Fitting a minibinder to LptC

A phenylalanine on a β-strand of LptC, a lipopolysaccharide export system protein from Colwelliaceae, marked the place where a strand and a helix of a 66-residue minibinder converged on their target.

The target sequence was: MTRTHAISTLIFVIALGIYGYMQWQNANMLDALLATDEEKPDFIANDLQTSKFDSDGNLSHTIYAEQMSHYANSEETLFKHPSYTLYPNDGTTPWNISAIEGKLISNQELLLQRRVRAVADQGDNFISEIHSKALQLDLINNTISSDQTIMIKGRDFTMYGSGLFVDIDTTKMTINEHVQTIYKNQ

The starting binder was: QEYFEIRARTDDGYIELQAYVDGDDIEVYVRADGPDDTRKAKLEAESILRFLFPNYNSFRIKFEID

Predicted starting complex, target first:
């Protein structure tokens, strides 16, 4: 088992990506409309709940989706209202990542779309919320990226930027284009 | 040993999976309360597992007696 397996589970909720969004923004909506008449899902699961337990029996993360639909012709899986919660063993605050839509393409890319939010459970974190319209996760390379505007809220600031890139393996995060940081001096 | 509990509602009713990771393989125990056709319950389980564990090539699926 590799780190990719753990991260792919993480990804049902976290993955955030512009790549699939830009490729799919108009064509995907058109294809979905056309598919309602010709292409139907070959499998639908509702209220999908997944809990992963580590080797000590401790809960490590959960994944929820209101609906999971698989389309065999396109080999795509759509998730409605996906939500992921990570429970770190090291005592750090759990993170909940959610979106209105998720799409897994060919088991390689997970796209989260529409009101993507990552929220830490408690307020001691330097960064407490991350918002975007879409993020893409590359399951092969363990990266998170977006060309969309992102908003990062911290305890004392709100930052806007674009061109997010995160290397999960090194925990390095970069933002190619910083637009604004607003500090709260109160 | 890492393991997963998976719960979902399908057209046939509630399905519950317990998946245990064994190296490159996943051993899965299935409980379903819908129709008694185990072939269909196996297909539903495989569909859920394929999308939750995309890097695994096969699953050993067993049904619990209930």
């Amino acid at each position: 088992m590799t780190r990719t397996h753990a991260i792919s589970t993480l990804i049902f909720v976290i993955a955030l990506g512009i790549y699939g969004y830009m490729q799919w923004q108009n064509a995907n909506m058109l294809d979905a409309l056309l598919a309602t008449d010709e292409e139907k899902p070959d499998f639908i699961a509702n209220d999908l709940q997944t809990s992963k337990f580590d080797s000590d029996g401790n809960l490590s993360h959960t994944i929820y989706a209101e609906q999971m639909s698989h389309y065999a012709n396109s080999e795509e899986t759509l998730f409605k209202h996906p939500s992921y919660t990570l429970y770190p063993n090291d005592g750090t605050t759990p993170w909940n990542i959610s979106a209105i839509e998720g799409k897994l393409i060919s088991n390689q890319e997970l796209l989260l779309q529409r009101r993507v939010r990552a929220v830490a459970d408690q307020g001691d974190n330097f960064i407490s919320e991350i918002h975007s319209k879409a993020l893409q996760l590359d399951l092969i390379n363990n990266t998170i990226s977006s060309d969309q505007t992102i908003m990062i809220k911290g305890r004392d600031f709100t930052m806007y930027g674009s061109g997010l890139f995160v290397d999960i393996d090194t925990t390095k995060m970069t933002i190619n284009e910083h637009v604004q940081t607003i500090y709260k001096n109160q | 040993q890492e393991y997963f509990e998976i719960r979902a509602r399908t057209d046939d009713g509630y399905i519950e999976l317990q998946a245990y990771v064994d190296g490159d393989d996943i051993e899965v125990y299935v409980r379903a309360d819908g129709p008694d056709d185990t072939r269909k319950a196996k297909l539903e389980a495989e569909s859920i597992l394929r999308f939750l564990f995309p890097n695994y090539n096969s699953f050993r699926i067993k049904f619990e007696i209930d």

All structures and binding changes described here came from computational prediction, and none was measured.

That phenylalanine was target Phe43. It met Thr10 of the binder's first strand and Glu44, Ser47 and Ile48 of its first helix, while binder Phe51 rested against target Met68 and Thr77. The strand also paired with the target, the backbones of binder Tyr3, Glu5, Arg7 and Arg9 forming hydrogen bonds with those of target Phe53, Ser51, Gln49 and Asn46. Each mutant was made from, and compared with, the best design so far, called the working design.

When E5Q/I48F was made in the starting binder, predicted binding went down. Binder Gln5 kept the backbone bond to target Ser51 and the contact with Phe53. In the helix, Phe48 reached beyond target Phe43 to Leu48 and Met68, but the binder shifted and its Glu44 lost contact with Phe43. The larger ring may have gained its reach by disturbing the fit around it.

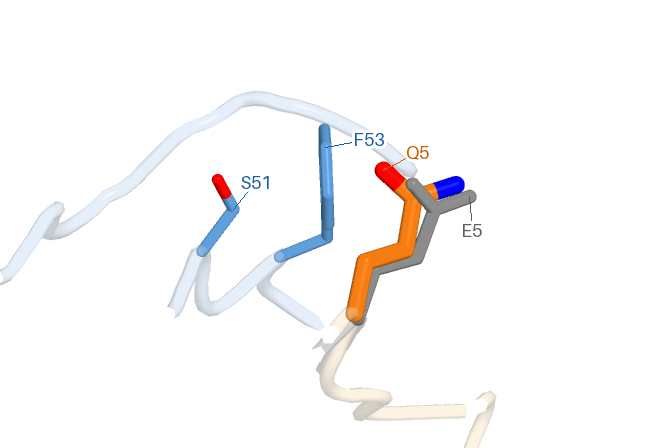
E5Q is shown beside target Ser51 and Phe53, with the old side chain gray, the new one orange and target residues blue. Here and below, any dashes link polar atoms that lie close in one sampled model; only those that persist from model to model count as bonds in the text.

Introduced into the working design, Y3R/P54S produced a loss in predicted binding. Binder Arg3 preserved the tyrosine's backbone bond and packing with target Phe53, whereas loop residue Ser54 gave up the proline's contact with target Asn107. The binder moved, and its Glu2 lost a salt bridge to target Lys52 while gaining contact with Ser55. Either mutation could have been responsible.

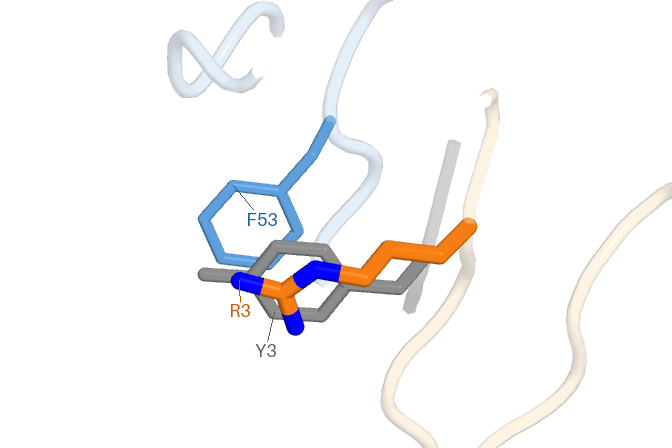
Y3R is shown beside target Phe53.

E5T/N55Q, when placed in the working design, left computed binding about where it was. Binder Thr5 held the backbone bond to target Ser51 but no longer reached Phe53, and loop position 55 had no lasting target contact in either form. The salt bridge from binder Glu2 to target Lys52 also disappeared, suggesting that neither lost interaction was essential. The mutations were not kept.

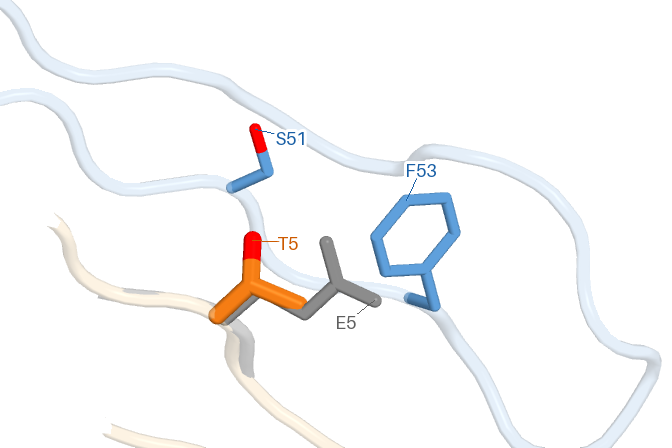
E5T is shown with target Ser51 and Phe53.

With Q1F/I48V, predicted binding fell. Binder residue 1 only grazed target Asp54 and Ser55, before and after. Val48 still touched target Phe43, but binder Glu44 ceased to. Valine is one carbon smaller than isoleucine, so looser packing around the target's ring was a plausible cause, although the two mutations were not separated.

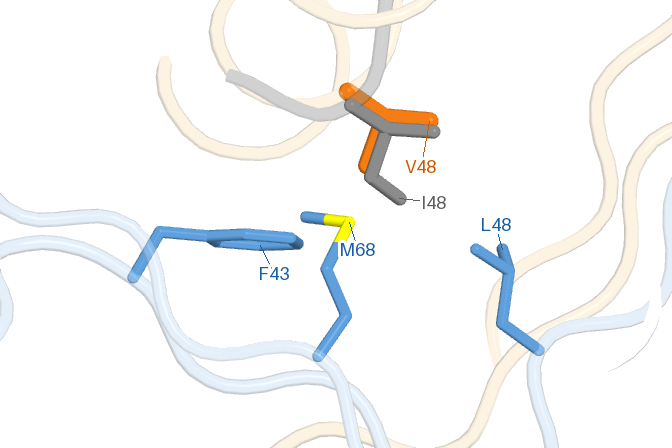
I48V is shown with target Phe43, Leu48 and Met68.

Introducing E2H/Y3Q produced a loss in modelled binding. Binder His2 lay against target Lys52, without the glutamate's salt bridge to it or its contact with Asp54. Gln3 retained the backbone bond to target Phe53 but lost the packing that the tyrosine had supplied. Backbone pairing apparently could not make up for the side-chain contacts removed from this end of the strand.

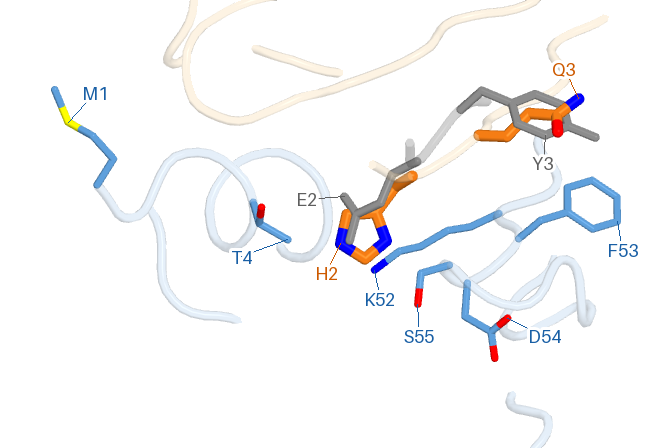
E2H/Y3Q is shown with target residues including Lys52, Phe53, Asp54 and Ser55.

E44Y/I48F left predicted binding essentially unchanged. Binder Tyr44 took over the glutamate's contact with target Phe43, and Phe48 spread across target Phe43, Ala45, Leu48 and Met68. Binder Arg50 gained a hydrogen bond, involving backbone, with target Asn107, but the strand lost contacts from Glu5 to target Phe53 and from Thr10 to target Phe43. Gains on the helix may have been offset on the strand, and the starting binder remained the working design.

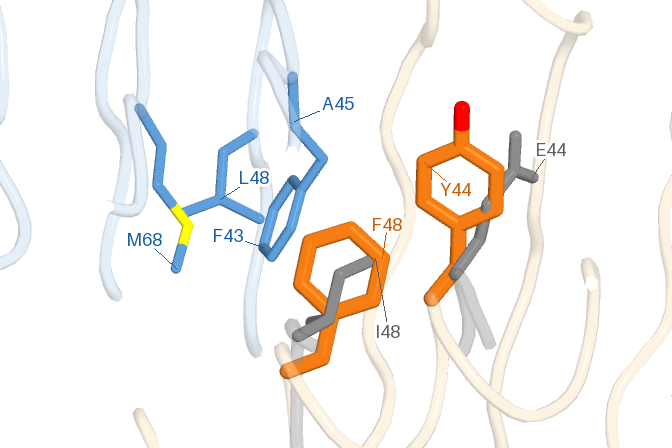
E44Y/I48F is shown with target Phe43, Ala45, Leu48 and Met68.

When A8F/F51I was made, predicted binding went up. On the binder's strand, the small Ala8 had touched only target Leu48, whereas Phe8 covered Phe43 and Ala45 as well. On the helix, Ile51 kept the contacts with target Met68 and Thr77 and added Phe43 and His70. Strand and helix seemed to enclose the hydrophobic patch more fully, outweighing the loss of binder Glu2's salt bridge and of binder Ile6's contact with target Thr50. The gain belonged to the pair, and both mutations entered the working design.

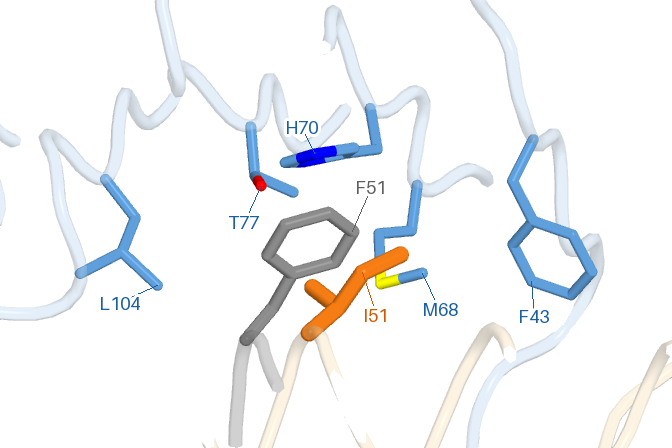
F51I is shown with target Phe43, Met68, His70, Thr77 and Leu104.

Introduced into this new working design, I6L/I51L lowered computed binding. Binder Leu6 settled against target Leu48 and Thr50, which the isoleucine had only brushed. Leu51, however, kept target Met68 and His70 while losing Phe43 and Thr77. Leucine and isoleucine differ only in where they branch, so the lost contacts suggested that shape mattered at position 51 as well as hydrophobicity.

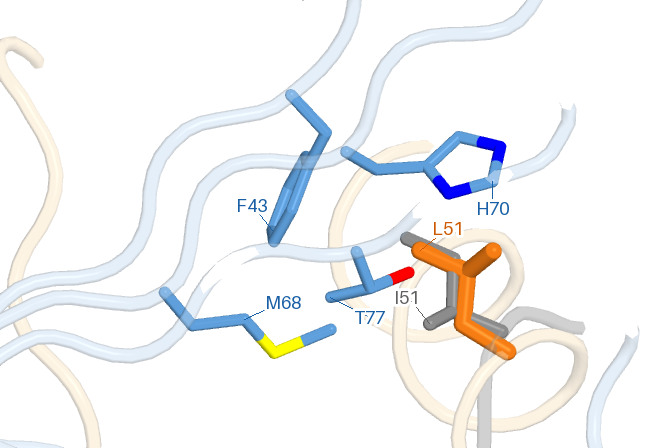
I51L is shown with target Phe43, Met68, His70 and Thr77.

F8L/E44K shifted predicted binding unfavorably. Binder Leu8 retained target Ala45 and Leu48 but fell short of Phe43, and Lys44 scarcely met that ring, against which the glutamate had rested. A contact that binder Ile48 made with target Met68 in the working design was also lost. Both mutations withdrew packing from target Phe43, a likely reason for the decline.

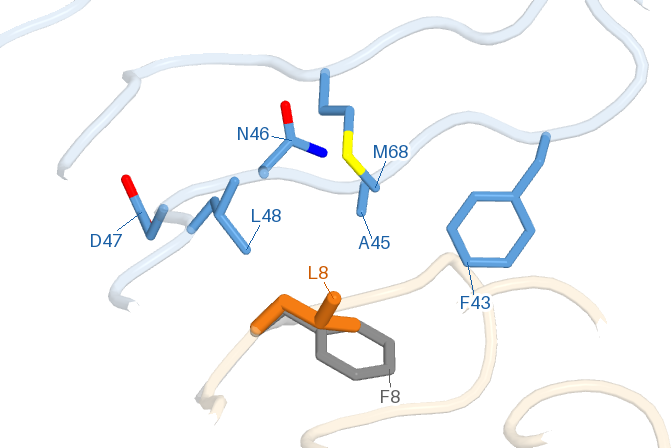
F8L is shown with target residues including Phe43, Ala45, Leu48 and Met68.

With Q1E/I6F, modelled binding went down. Binder Glu1 stayed at the fringe of target Asp54 and Ser55, and Phe6 made firmer contact with target Thr50 than the isoleucine had. These contacts did not explain the loss.

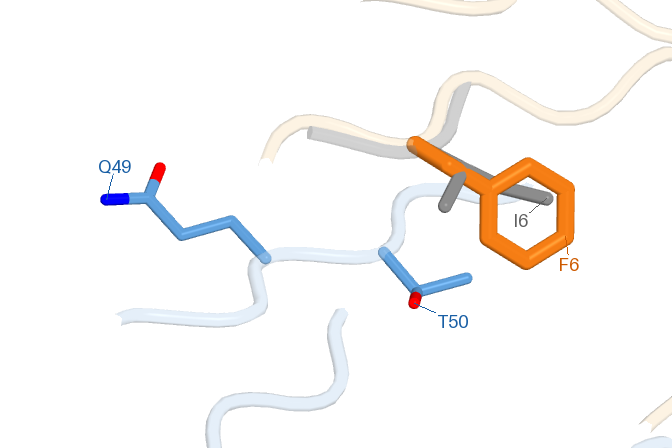
I6F is shown with target Gln49 and Thr50, the old binder superimposed on the new pose.

In the working design, Q1N/I51N produced a loss in predicted binding. Binder residue 1 remained peripheral. Asn51 still touched target Met68 and His70 and formed hydrogen bonds to His70 and Thr77, and binder Glu2 recovered its salt bridge to target Lys52. Yet the isoleucine's contact with target Phe43 was gone. An amide must shed water to enter an interface, and the new bonds probably did not repay both that cost and the lost packing.

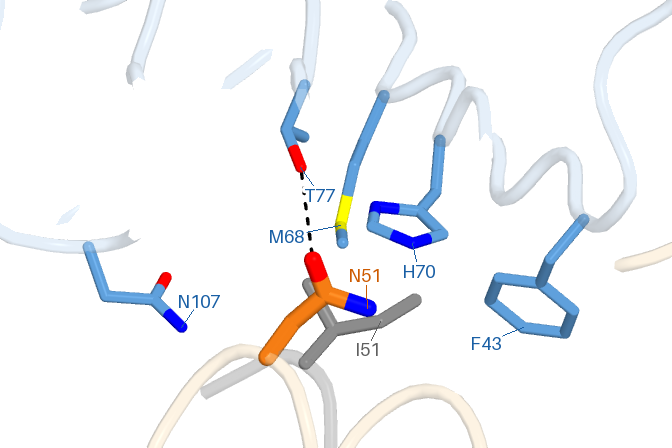
I51N is shown with target Phe43, Met68, His70, Thr77 and Asn107.

R7F/F8L, when placed in the working design, moved computed binding downward. Binder Phe7 kept the arginine's backbone bond to target Gln49 and added nothing. Leu8 again missed target Phe43, and binder Ile48 again lost target Met68, although Ile6 regained target Thr50. The same losses with a different partner mutation strengthened the inference that the ring at position 8 mattered.

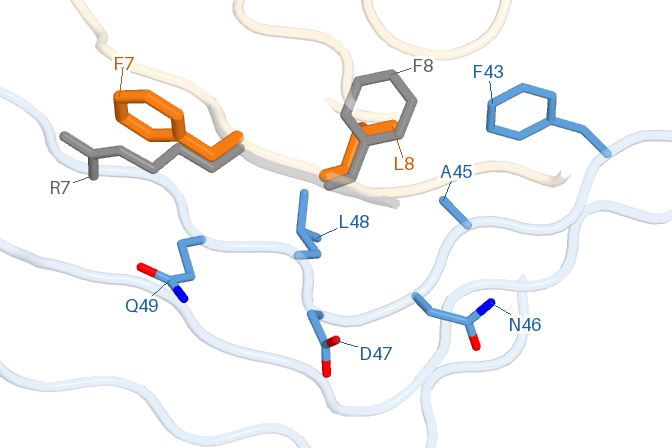
R7F/F8L is shown with target residues including Phe43, Ala45, Leu48 and Gln49.

When R7K/R9K was made, predicted binding stayed about level. Binder Lys7 kept the backbone bond to target Gln49, and Lys9 reproduced the backbone bond and packing with target Asn46 and the salt bridge to Asp47. Lysine carries the same charge as arginine and appeared to do the same work. This mutant was not carried forward.

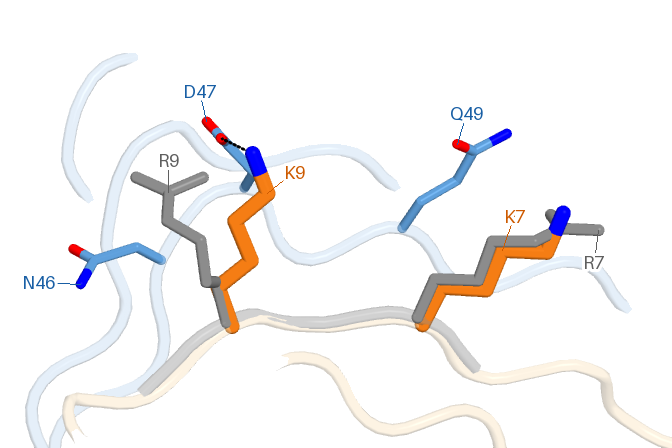
R7K/R9K is shown with target Asn46, Asp47 and Gln49.

Introducing F8L/I51Y produced a large loss in predicted binding. Binder Leu8 once more lacked the contact with target Phe43. Tyr51 touched target Phe43, Met68 and His70 and formed a hydrogen bond to Asp42, but lost Thr77. Along the binder's helix, Ser47 parted from target Phe43 and Ile48 from target Met68. The drop exceeded those of the other F8L mutants, suggesting that the bulky tyrosine added a penalty of its own.

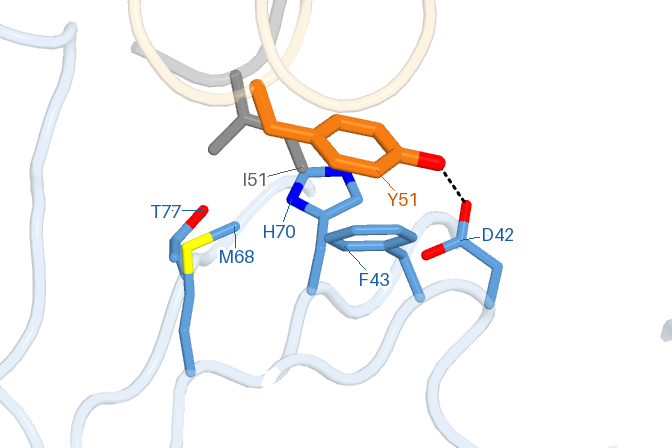
I51Y is shown with target Asp42, Phe43, Met68, His70 and Thr77.

R7K/E64H shifted predicted binding favorably. Binder Lys7 made the same backbone bond to target Gln49, and position 64, on the binder's fourth strand, had no persistent target contact with either side chain. Elsewhere, binder Leu52 gained target Phe79, while Glu2 lost target Asp54 and Glu5 lost target Phe53. The contacts gave no clear explanation, and neither mutation was tested alone. Both joined the working design.

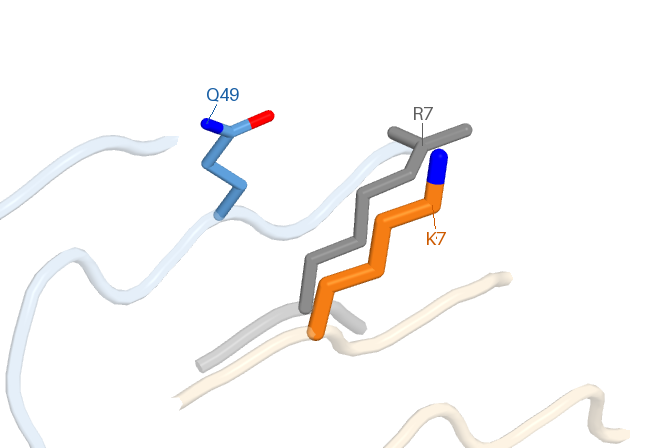
R7K is shown beside target Gln49.

With I48F/L49I in that design, computed binding went down. Binder Phe48 added target Ala45 to the contacts with Phe43 and Met68, and position 49 stayed out of the interface. Binder Gln1 gained a backbone bond to target Ser55, which Glu2 now touched as well, but binder Phe8 lost target Phe43. The two binder rings may have competed for space. Every mutant containing I48F had cost another binder residue its contact with Phe43.

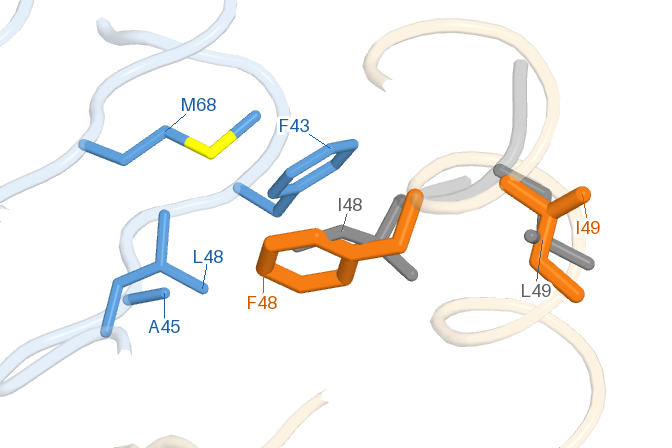
I48F/L49I is shown with target Phe43, Ala45, Leu48 and Met68.

The best design overall therefore carried R7K/A8F/F51I/E64H. Its predicted binding was far better than that of the starting binder, and its interface was modelled with confidence.

Its sequence was: QEYFEIKFRTDDGYIELQAYVDGDDIEVYVRADGPDDTRKAKLEAESILRILFPNYNSFRIKFHID

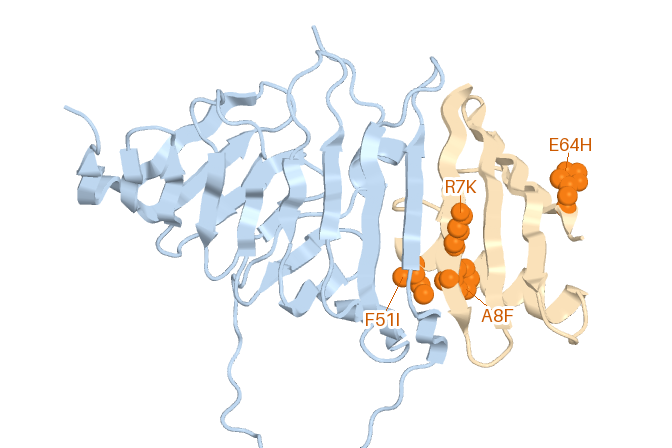
The final complex is shown with the target pale blue, the binder pale orange and the side chains of R7K/A8F/F51I/E64H as orange spheres.

The predictions favored a binder that paired a strand with the target through the backbones of positions 3, 5, 7 and 9 and fitted hydrophobic side chains closely around target Phe43, Leu48 and Met68. The preferred arrangement had an aromatic ring at binder position 8 and isoleucines at 48 and 51, with Glu44 and Ser47 flanking target Phe43 and Leu52 reaching target Leu48, Met68 and Phe79. At the margins, the best design kept binder Tyr3 against target Phe53, Phe4 against target Lys52, Pro54 against target Asn107 and a positive charge at position 9 beside target Asp47. Arginine or lysine served at binder positions 7 and 9, and threonine was tolerated at 5.

Within the limits of paired mutations, the predictions argued against leucine at binder position 8, valine or phenylalanine at 48, and leucine, asparagine or tyrosine at 51. Added packing at position 6 brought no evident benefit, and new hydrogen bonds did not rescue predicted binding when packing on target Phe43 was lost.